# Mutating a minibinder against Thermovibrio glutaredoxin 2

Target, glutaredoxin 2 from Thermovibrio (possibly one domain of the protein): MRLLFFSSARCSVCEPLKEKVKAAAEEFGVEFKELPLEQFPQEAAQRLIFSAPTVVAEEEGRELRRWSGVFSVESVREFLRRYKS

Starting binder, 94 residues: NSEEFEKLKKLLRKEFEKVKTDSEEELFEKLLEILREVIKELGVKDSEKVFESIKSKAERGYERAEQSNVEEVKDRAAIFFAAALVLELEKQQQ

Predicted starting complex, target first:
Amino acid sequence: MRLLFFSSARCSVCEPLKEKVKAAAEEFGVEFKELPLEQFPQEAAQRLIFSAPTVVAEEEGRELRRWSGVFSVESVREFLRRYKS
Amino acid sequence: NSEEFEKLKKLLRKEFEKVKTDSEEELFEKLLEILREVIKELGVKDSEKVFESIKSKAERGYERAEQSNVEEVKDRAAIFFAAALVLELEKQQQ
């Protein structure tokens, strides 16, 4: 399983949120990858991602869950805890 | 491909500059209408079907998006619409 963090150059909240989500992924031994929308537009379009921030949990190309808009890092951490247990 | 994506992104973003509104709902609707016209003007095969496919995808993504300001929405829409259009055109080649 891995977490994909879709970010944007104009997203002021993305940098601090990215660091927190990355730390959550590391806590559970989950791969973390940042994908700026401006650099990975096809990856975003294929996953129906219009804006940032968006976090996608996936395994072997299958989406397990996503968080978009307003969400808490604790909700990501709870998902990782349950899935990895 | 990346060249086609960049050309479409630039075209859409330039057309989006014509939109003058502070309403998020009006903004998104106007950007979609511009997309519809661009798809027709490019001579895209099955233009309305292609437009409806992209519109459906954008509406699902938009409902979950946090909005910042008009210029950011225009930038993100240009990126998304251009990428989605390239994907649709690639499907037509299969």

The site on the target takes in a helix carrying Pro41, Gln42, Ala45 and Gln46, loop residues including Arg10, Glu38 and the stretch from Leu48 to Ser51, and a strand bearing Arg66 and Ser68. The binder meets it mainly through helix 4, with further contacts from helices 1, 2 and 3.

All structures and outcomes here are computed predictions, and none comes from an assay. Each step mutates the parent, the best binder so far, and is compared with it.

## Step 1: G61A and L87I

Gly61 in helix 3 grazes target Leu48 and Phe50, while Leu87 in helix 4 rests on target Gln42 and Ala45. Predicted affinity rises sharply, and both mutations enter the parent.

Ala61 now packs against Leu48 and Phe50, and binder Ala65 also reaches Phe50. Ile87 keeps only Gln42. The added methyl at 61 may fill a gap and steady the helix, but the two effects are not separated.

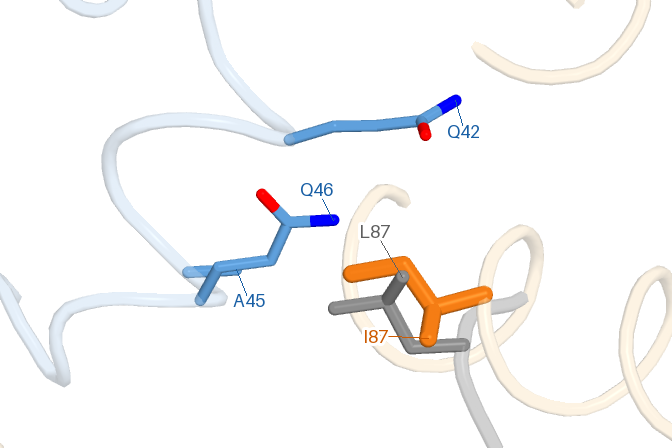
L87I beside target Gln42, Ala45 and Gln46, with the old side chain gray, the new one orange and target residues blue. Only one of the repeated predictions is pictured each time, with dashes for its possible hydrogen bonds; the text goes by what most predictions agree on, which may be fewer bonds.

## Step 2: N1Q and A77V

The terminal Asn1 brushes target Gln42, and Ala77 in helix 4 lies against target Phe50. The variant ranks far worse and is dropped.

It cannot be placed on the target with confidence. Branched valine may crowd Phe50, though N1Q could also contribute.

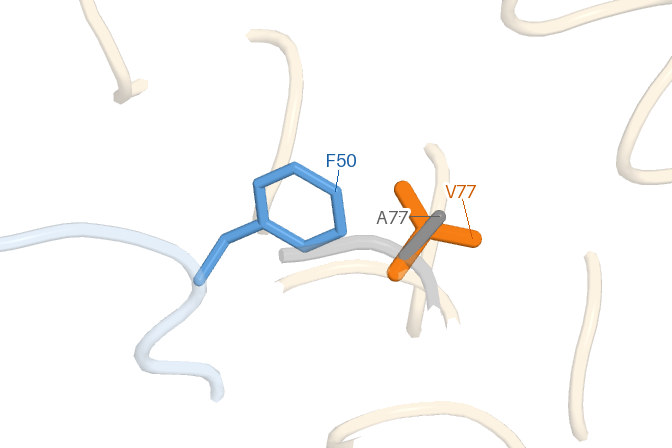
A77V near target Phe50.

## Step 3: S2M

Ser2, at the start of helix 1, has no consistent contact with the target. Predicted affinity rises with methionine, which is kept.

Met2 reaches target Pro41. Its long, flexible side chain probably covers nonpolar ring surface that serine leaves exposed.

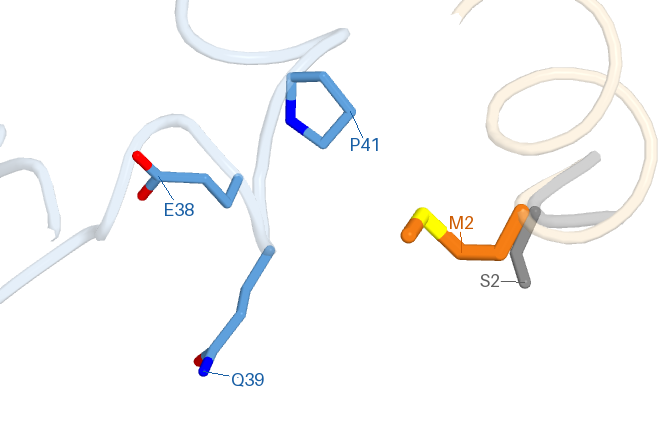
S2M with target Glu38, Gln39 and Pro41.

## Step 4: D75W

Asp75 in helix 4 lies against target Arg10 and forms a salt bridge with it. This mutation ranks far worse, so the parent stands.

No reliable binding pose emerges. Tryptophan removes the negative charge and adds bulk, either of which could unsettle the interface.

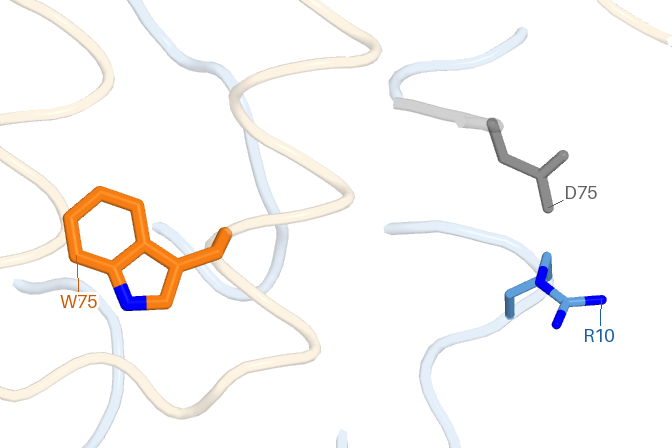
D75W near target Arg10, with the variant overlaid on the parent's pose.

## Step 5: F28H

From helix 2, Phe28 packs against target Phe50. Predicted affinity falls steeply, and histidine is rejected.

His28 still meets Phe50, but binder Ala65 and Gln67 lose touch with it. A smaller, more polar ring likely makes a poorer lining for the pocket around this hydrophobic side chain.

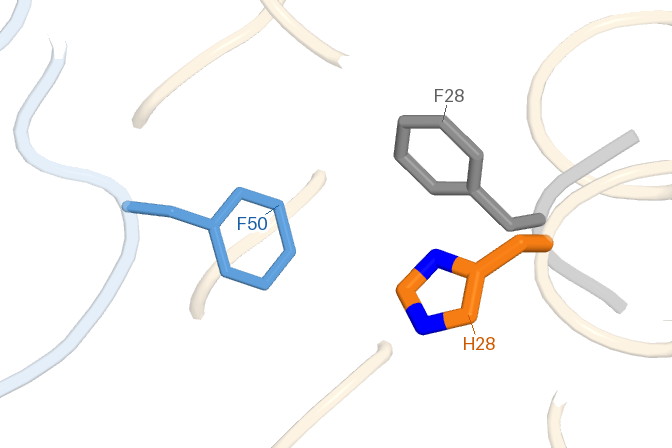
F28H beside target Phe50.

## Step 6: V86A and E90K

Val86 and Glu90, late in helix 4, both skim target Gln42. The pair ranks worse and is set aside.

Ala86 remains a marginal contact, Lys90 has no steady partner, and binder Gln67 comes away from target Phe50. These small shifts do not show which mutation is responsible.

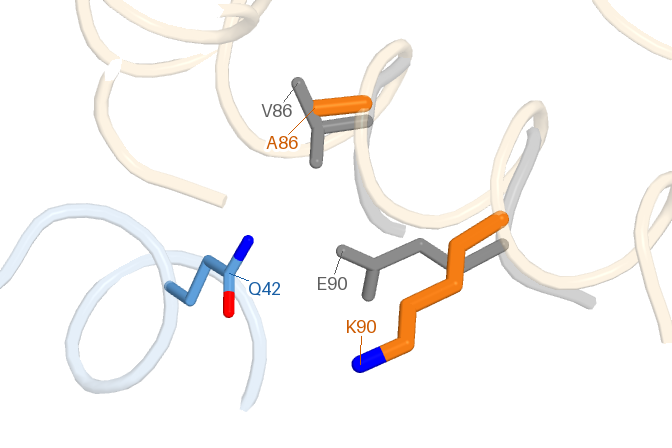
V86A and E90K near target Gln42.

## Step 7: F5E and K57I

Phe5 in helix 1 covers target Pro41, and Lys57 in helix 3 leans on target Leu48. Together the mutations bring a large fall in predicted affinity, and neither is kept.

The complex has no dependable pose. Glutamate is a poor substitute for an aromatic ring against proline, but isoleucine may be at fault too.

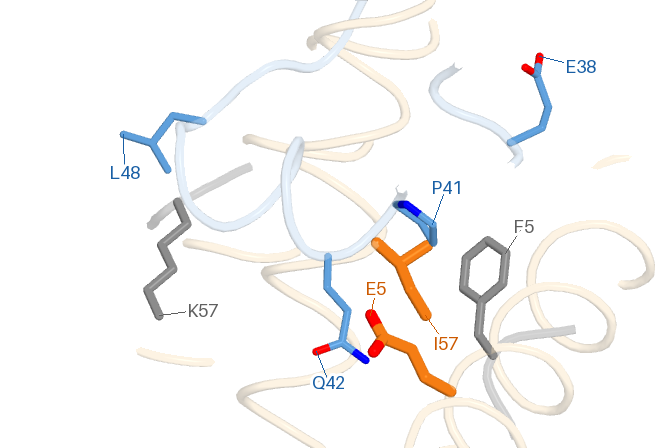
F5E and K57I overlaid on the parent's pose, with target Glu38, Pro41, Gln42 and Leu48.

## Step 8: R76S

Arg76 in helix 4 stretches across target Leu37, Phe50 and Ser51. The serine variant ranks better and becomes the parent.

Ser76 packs on Phe50 and hydrogen-bonds to its backbone. A short polar group seems to fit this spot better, and removing a positive charge near target Arg10 may also help.

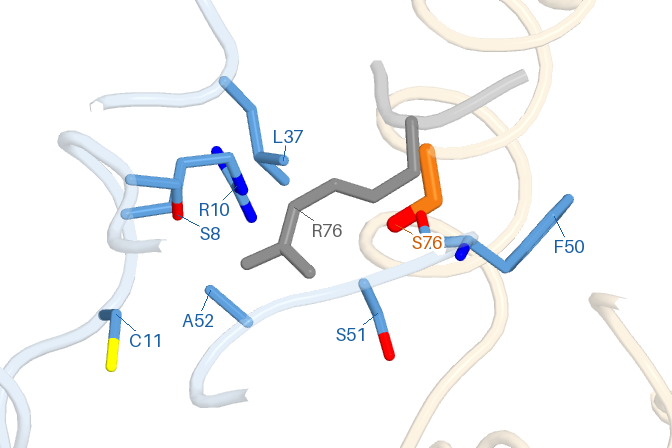
R76S among target residues including Arg10, Leu37, Phe50 and Ser51.

## Step 9: D75A

Asp75 is still paired with target Arg10 in the new parent. With alanine, predicted affinity falls a long way, and aspartate stays.

The model finds no convincing pose. Since a small replacement fares as badly as tryptophan, the lost salt bridge is a likelier cause than crowding.

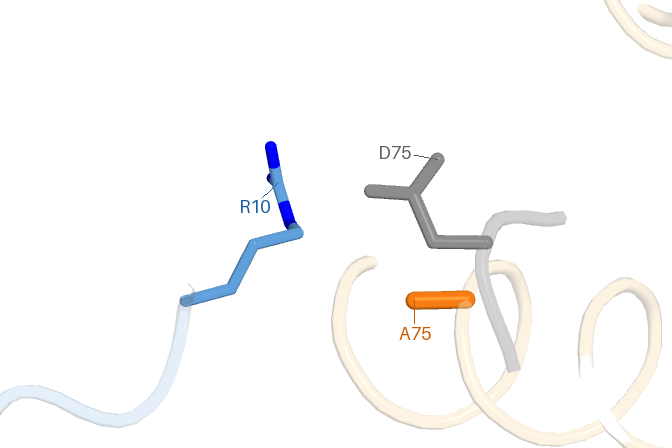
D75A near target Arg10, superimposed on the parent's pose.

## Step 10: V73W

Val73 in helix 4 makes only glancing contact with target Phe50. The variant ranks far worse and is discarded.

Trp73 does pack on Phe50, but binder Tyr62 no longer does. The large ring may disrupt an existing pocket, so the new contact comes at a cost.

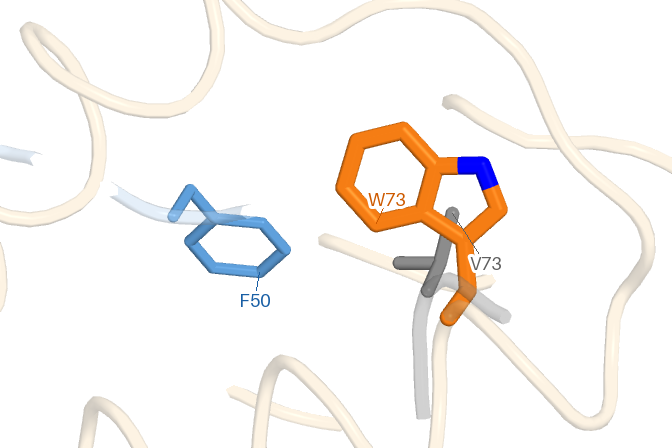
V73W next to target Phe50.

## Step 11: F5Y and V73Y

Phe5 sits on target Pro41, with Val73 at the fringe of target Phe50. Predicted affinity falls heavily, leaving the parent unchanged.

Tyr5 keeps Pro41, binder Ile79 joins it there, and Tyr73 packs on Phe50. These contacts do not explain the loss. Bulk at 73 would fit step 10, although the hydroxyl at 5 cannot be excluded.

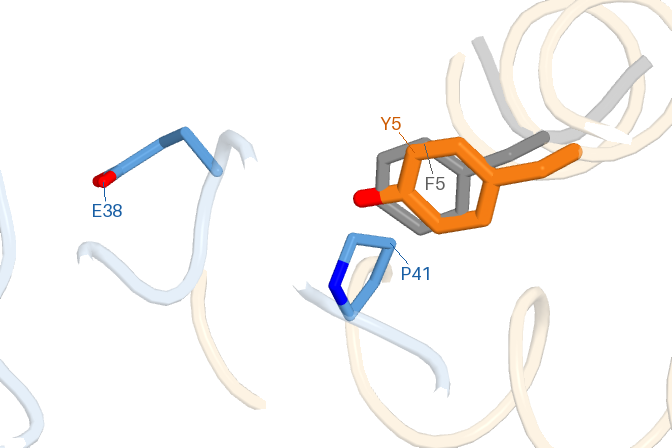
F5Y with target Glu38 and Pro41.

## Step 12: S76G

Ser76 touches target Phe50 and hydrogen-bonds to its backbone. Glycine ranks far worse, so serine remains.

Gly76 hardly reaches Phe50, and binder Ala65 loses its contact there. Smallness alone is apparently not enough: glycine has no hydroxyl and may loosen the helix.

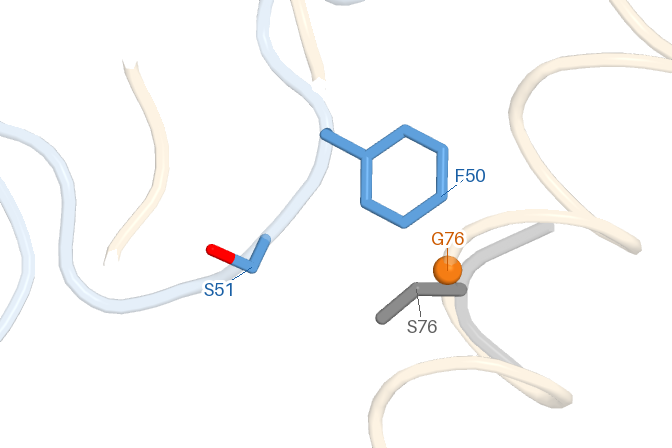
S76G beside target Phe50 and Ser51.

## Step 13: R64H and V86L

Arg64 in helix 3 forms a salt bridge with target Glu63 but also presses against the like-charged target Arg66. Val86 grazes target Gln42. Predicted affinity is essentially unchanged, and the parent is retained.

His64 makes a backbone hydrogen bond with target Ser68, Leu86 stays peripheral, and binder Ala83 gains Gln42. Losing both an attraction and a repulsion may roughly cancel out.

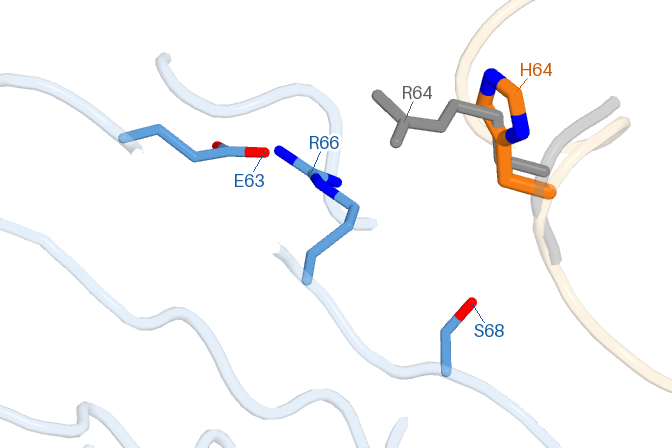
R64H with target Glu63, Arg66 and Ser68.

## Step 14: Y62L and E90R

Tyr62 in helix 3 flanks target Phe50, and Glu90 lightly touches target Gln42. This pair ranks worse and goes no further.

Leu62 and Arg90 keep the same partners, so the contacts offer no explanation. The lost aromatic ring may matter, as may the positive charge at 90, a feature shared with step 6.

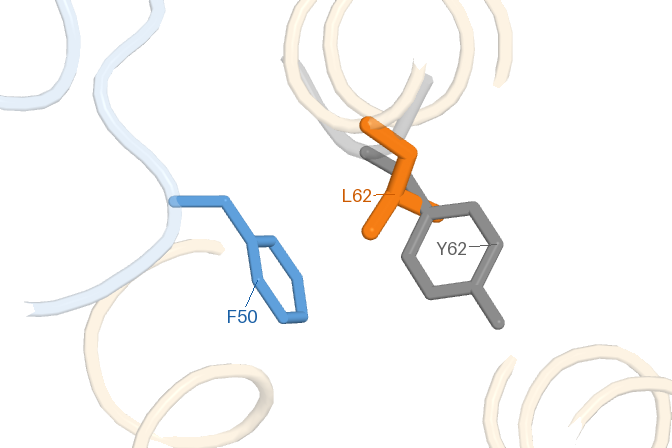
Y62L against target Phe50.

## Step 15: S76W

The parent's Ser76 nestles against target Phe50 and its backbone. A large fall in predicted affinity follows, and the mutation is dropped.

Trp76 has no steady target contact. The rigid indole probably cannot fit where serine sits or bend aside as arginine could.

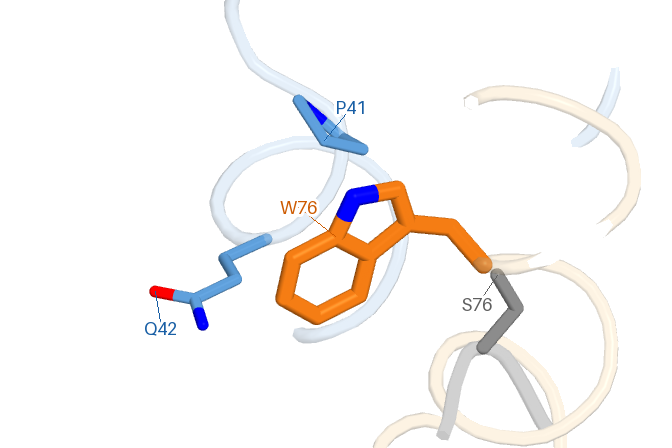
S76W with target Pro41 and Gln42, the old binder laid onto the new pose.

## Step 16: R64M and A83G

Arg64 lies between the opposite charges of target Glu63 and Arg66, while Ala83 in helix 4 packs on target Pro41. Predicted affinity rises, and both mutations carry forward.

Met64 packs against target Leu48 and Arg66. Gly83 only brushes target Pro41, Gln42 and Ala45, while binder Val86 settles onto Gln42. Methionine may replace repulsion with nonpolar contact, and glycine may allow a closer approach, but neither is tested alone.

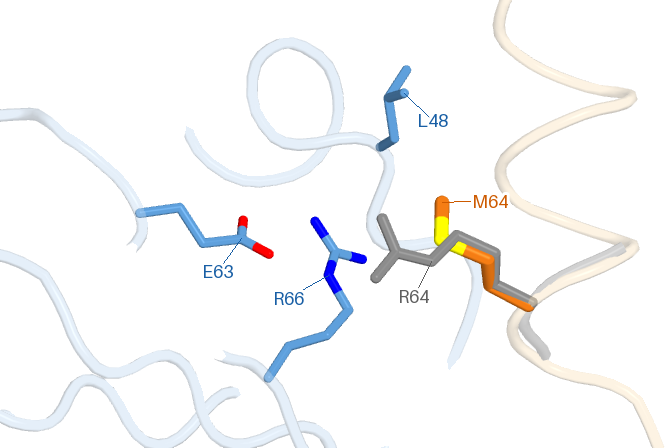
R64M with target Leu48, Glu63 and Arg66.

## Step 17: E6K

Glu6 in helix 1 just reaches target Glu38. The charge reversal ranks about level with the parent and is not adopted.

Lys6 finds no steady partner, which may be why an opposite charge brings no benefit. Binder Ser76 regains its hydrogen bond to the target Phe50 backbone, a contact that varies between models.

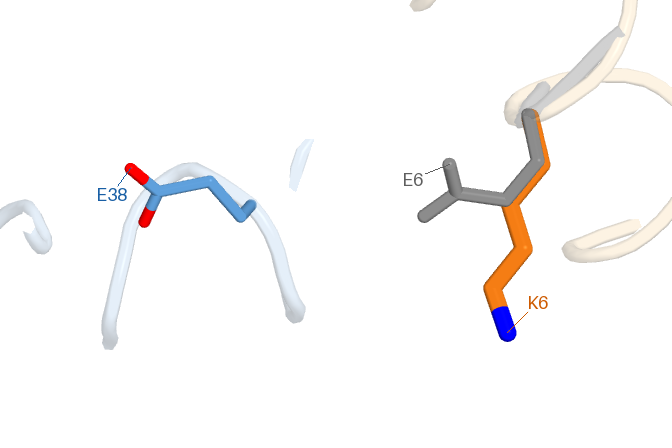
E6K near target Glu38.

## Step 18: D75P

Asp75 continues to bridge to target Arg10. Proline ranks far worse, and the parent is kept.

No trustworthy pose is found. Like tryptophan and alanine, proline removes the charge pair, and it may also distort helix 4.

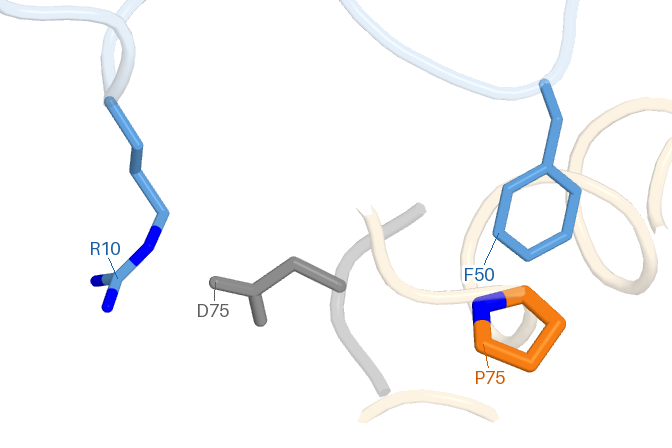
D75P placed on the parent's pose, with target Arg10 and Phe50.

## The final design

The best design comes from step 16 and carries S2M, G61A, R64M, R76S, A83G and L87I. It ranks far better than the start, with a confidently predicted interface.

Final binder: NMEEFEKLKKLLRKEFEKVKTDSEEELFEKLLEILREVIKELGVKDSEKVFESIKSKAERAYEMAEQSNVEEVKDSAAIFFAGALVIELEKQQQ

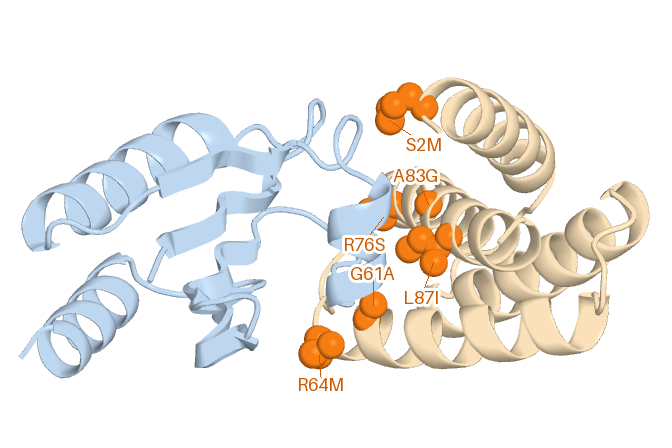
The final complex, with the target pale blue, the binder pale orange and side chains that differ from the start as orange spheres.

## What this target wants from a binder

The predictions favor a snug, largely hydrophobic pocket for target Phe50, lined by binder Phe28, Tyr62 and Phe80 and the small Ala61, Ala65 and Ala77. They prefer serine at binder position 76 over arginine, glycine or tryptophan. They also favor Asp75 opposite target Arg10, since every replacement tried loses the modelled pose.

Around this core, the best-ranked design covers target Pro41 with Met2 and Phe5, sets Met64 against target Leu48 and Arg66, and rests Val86 and Ile87 on target Gln42. Of these choices, only Met2 is tested on its own.

The predictions argue against an uncharged residue at binder position 75, histidine at 28, and large aromatics at 73 or 76. Paired mutations suggest, less firmly, avoiding valine at 77, glutamate at 5 and positive charge at 90. Extra bulk near target Phe50 can add a contact and still lower predicted affinity.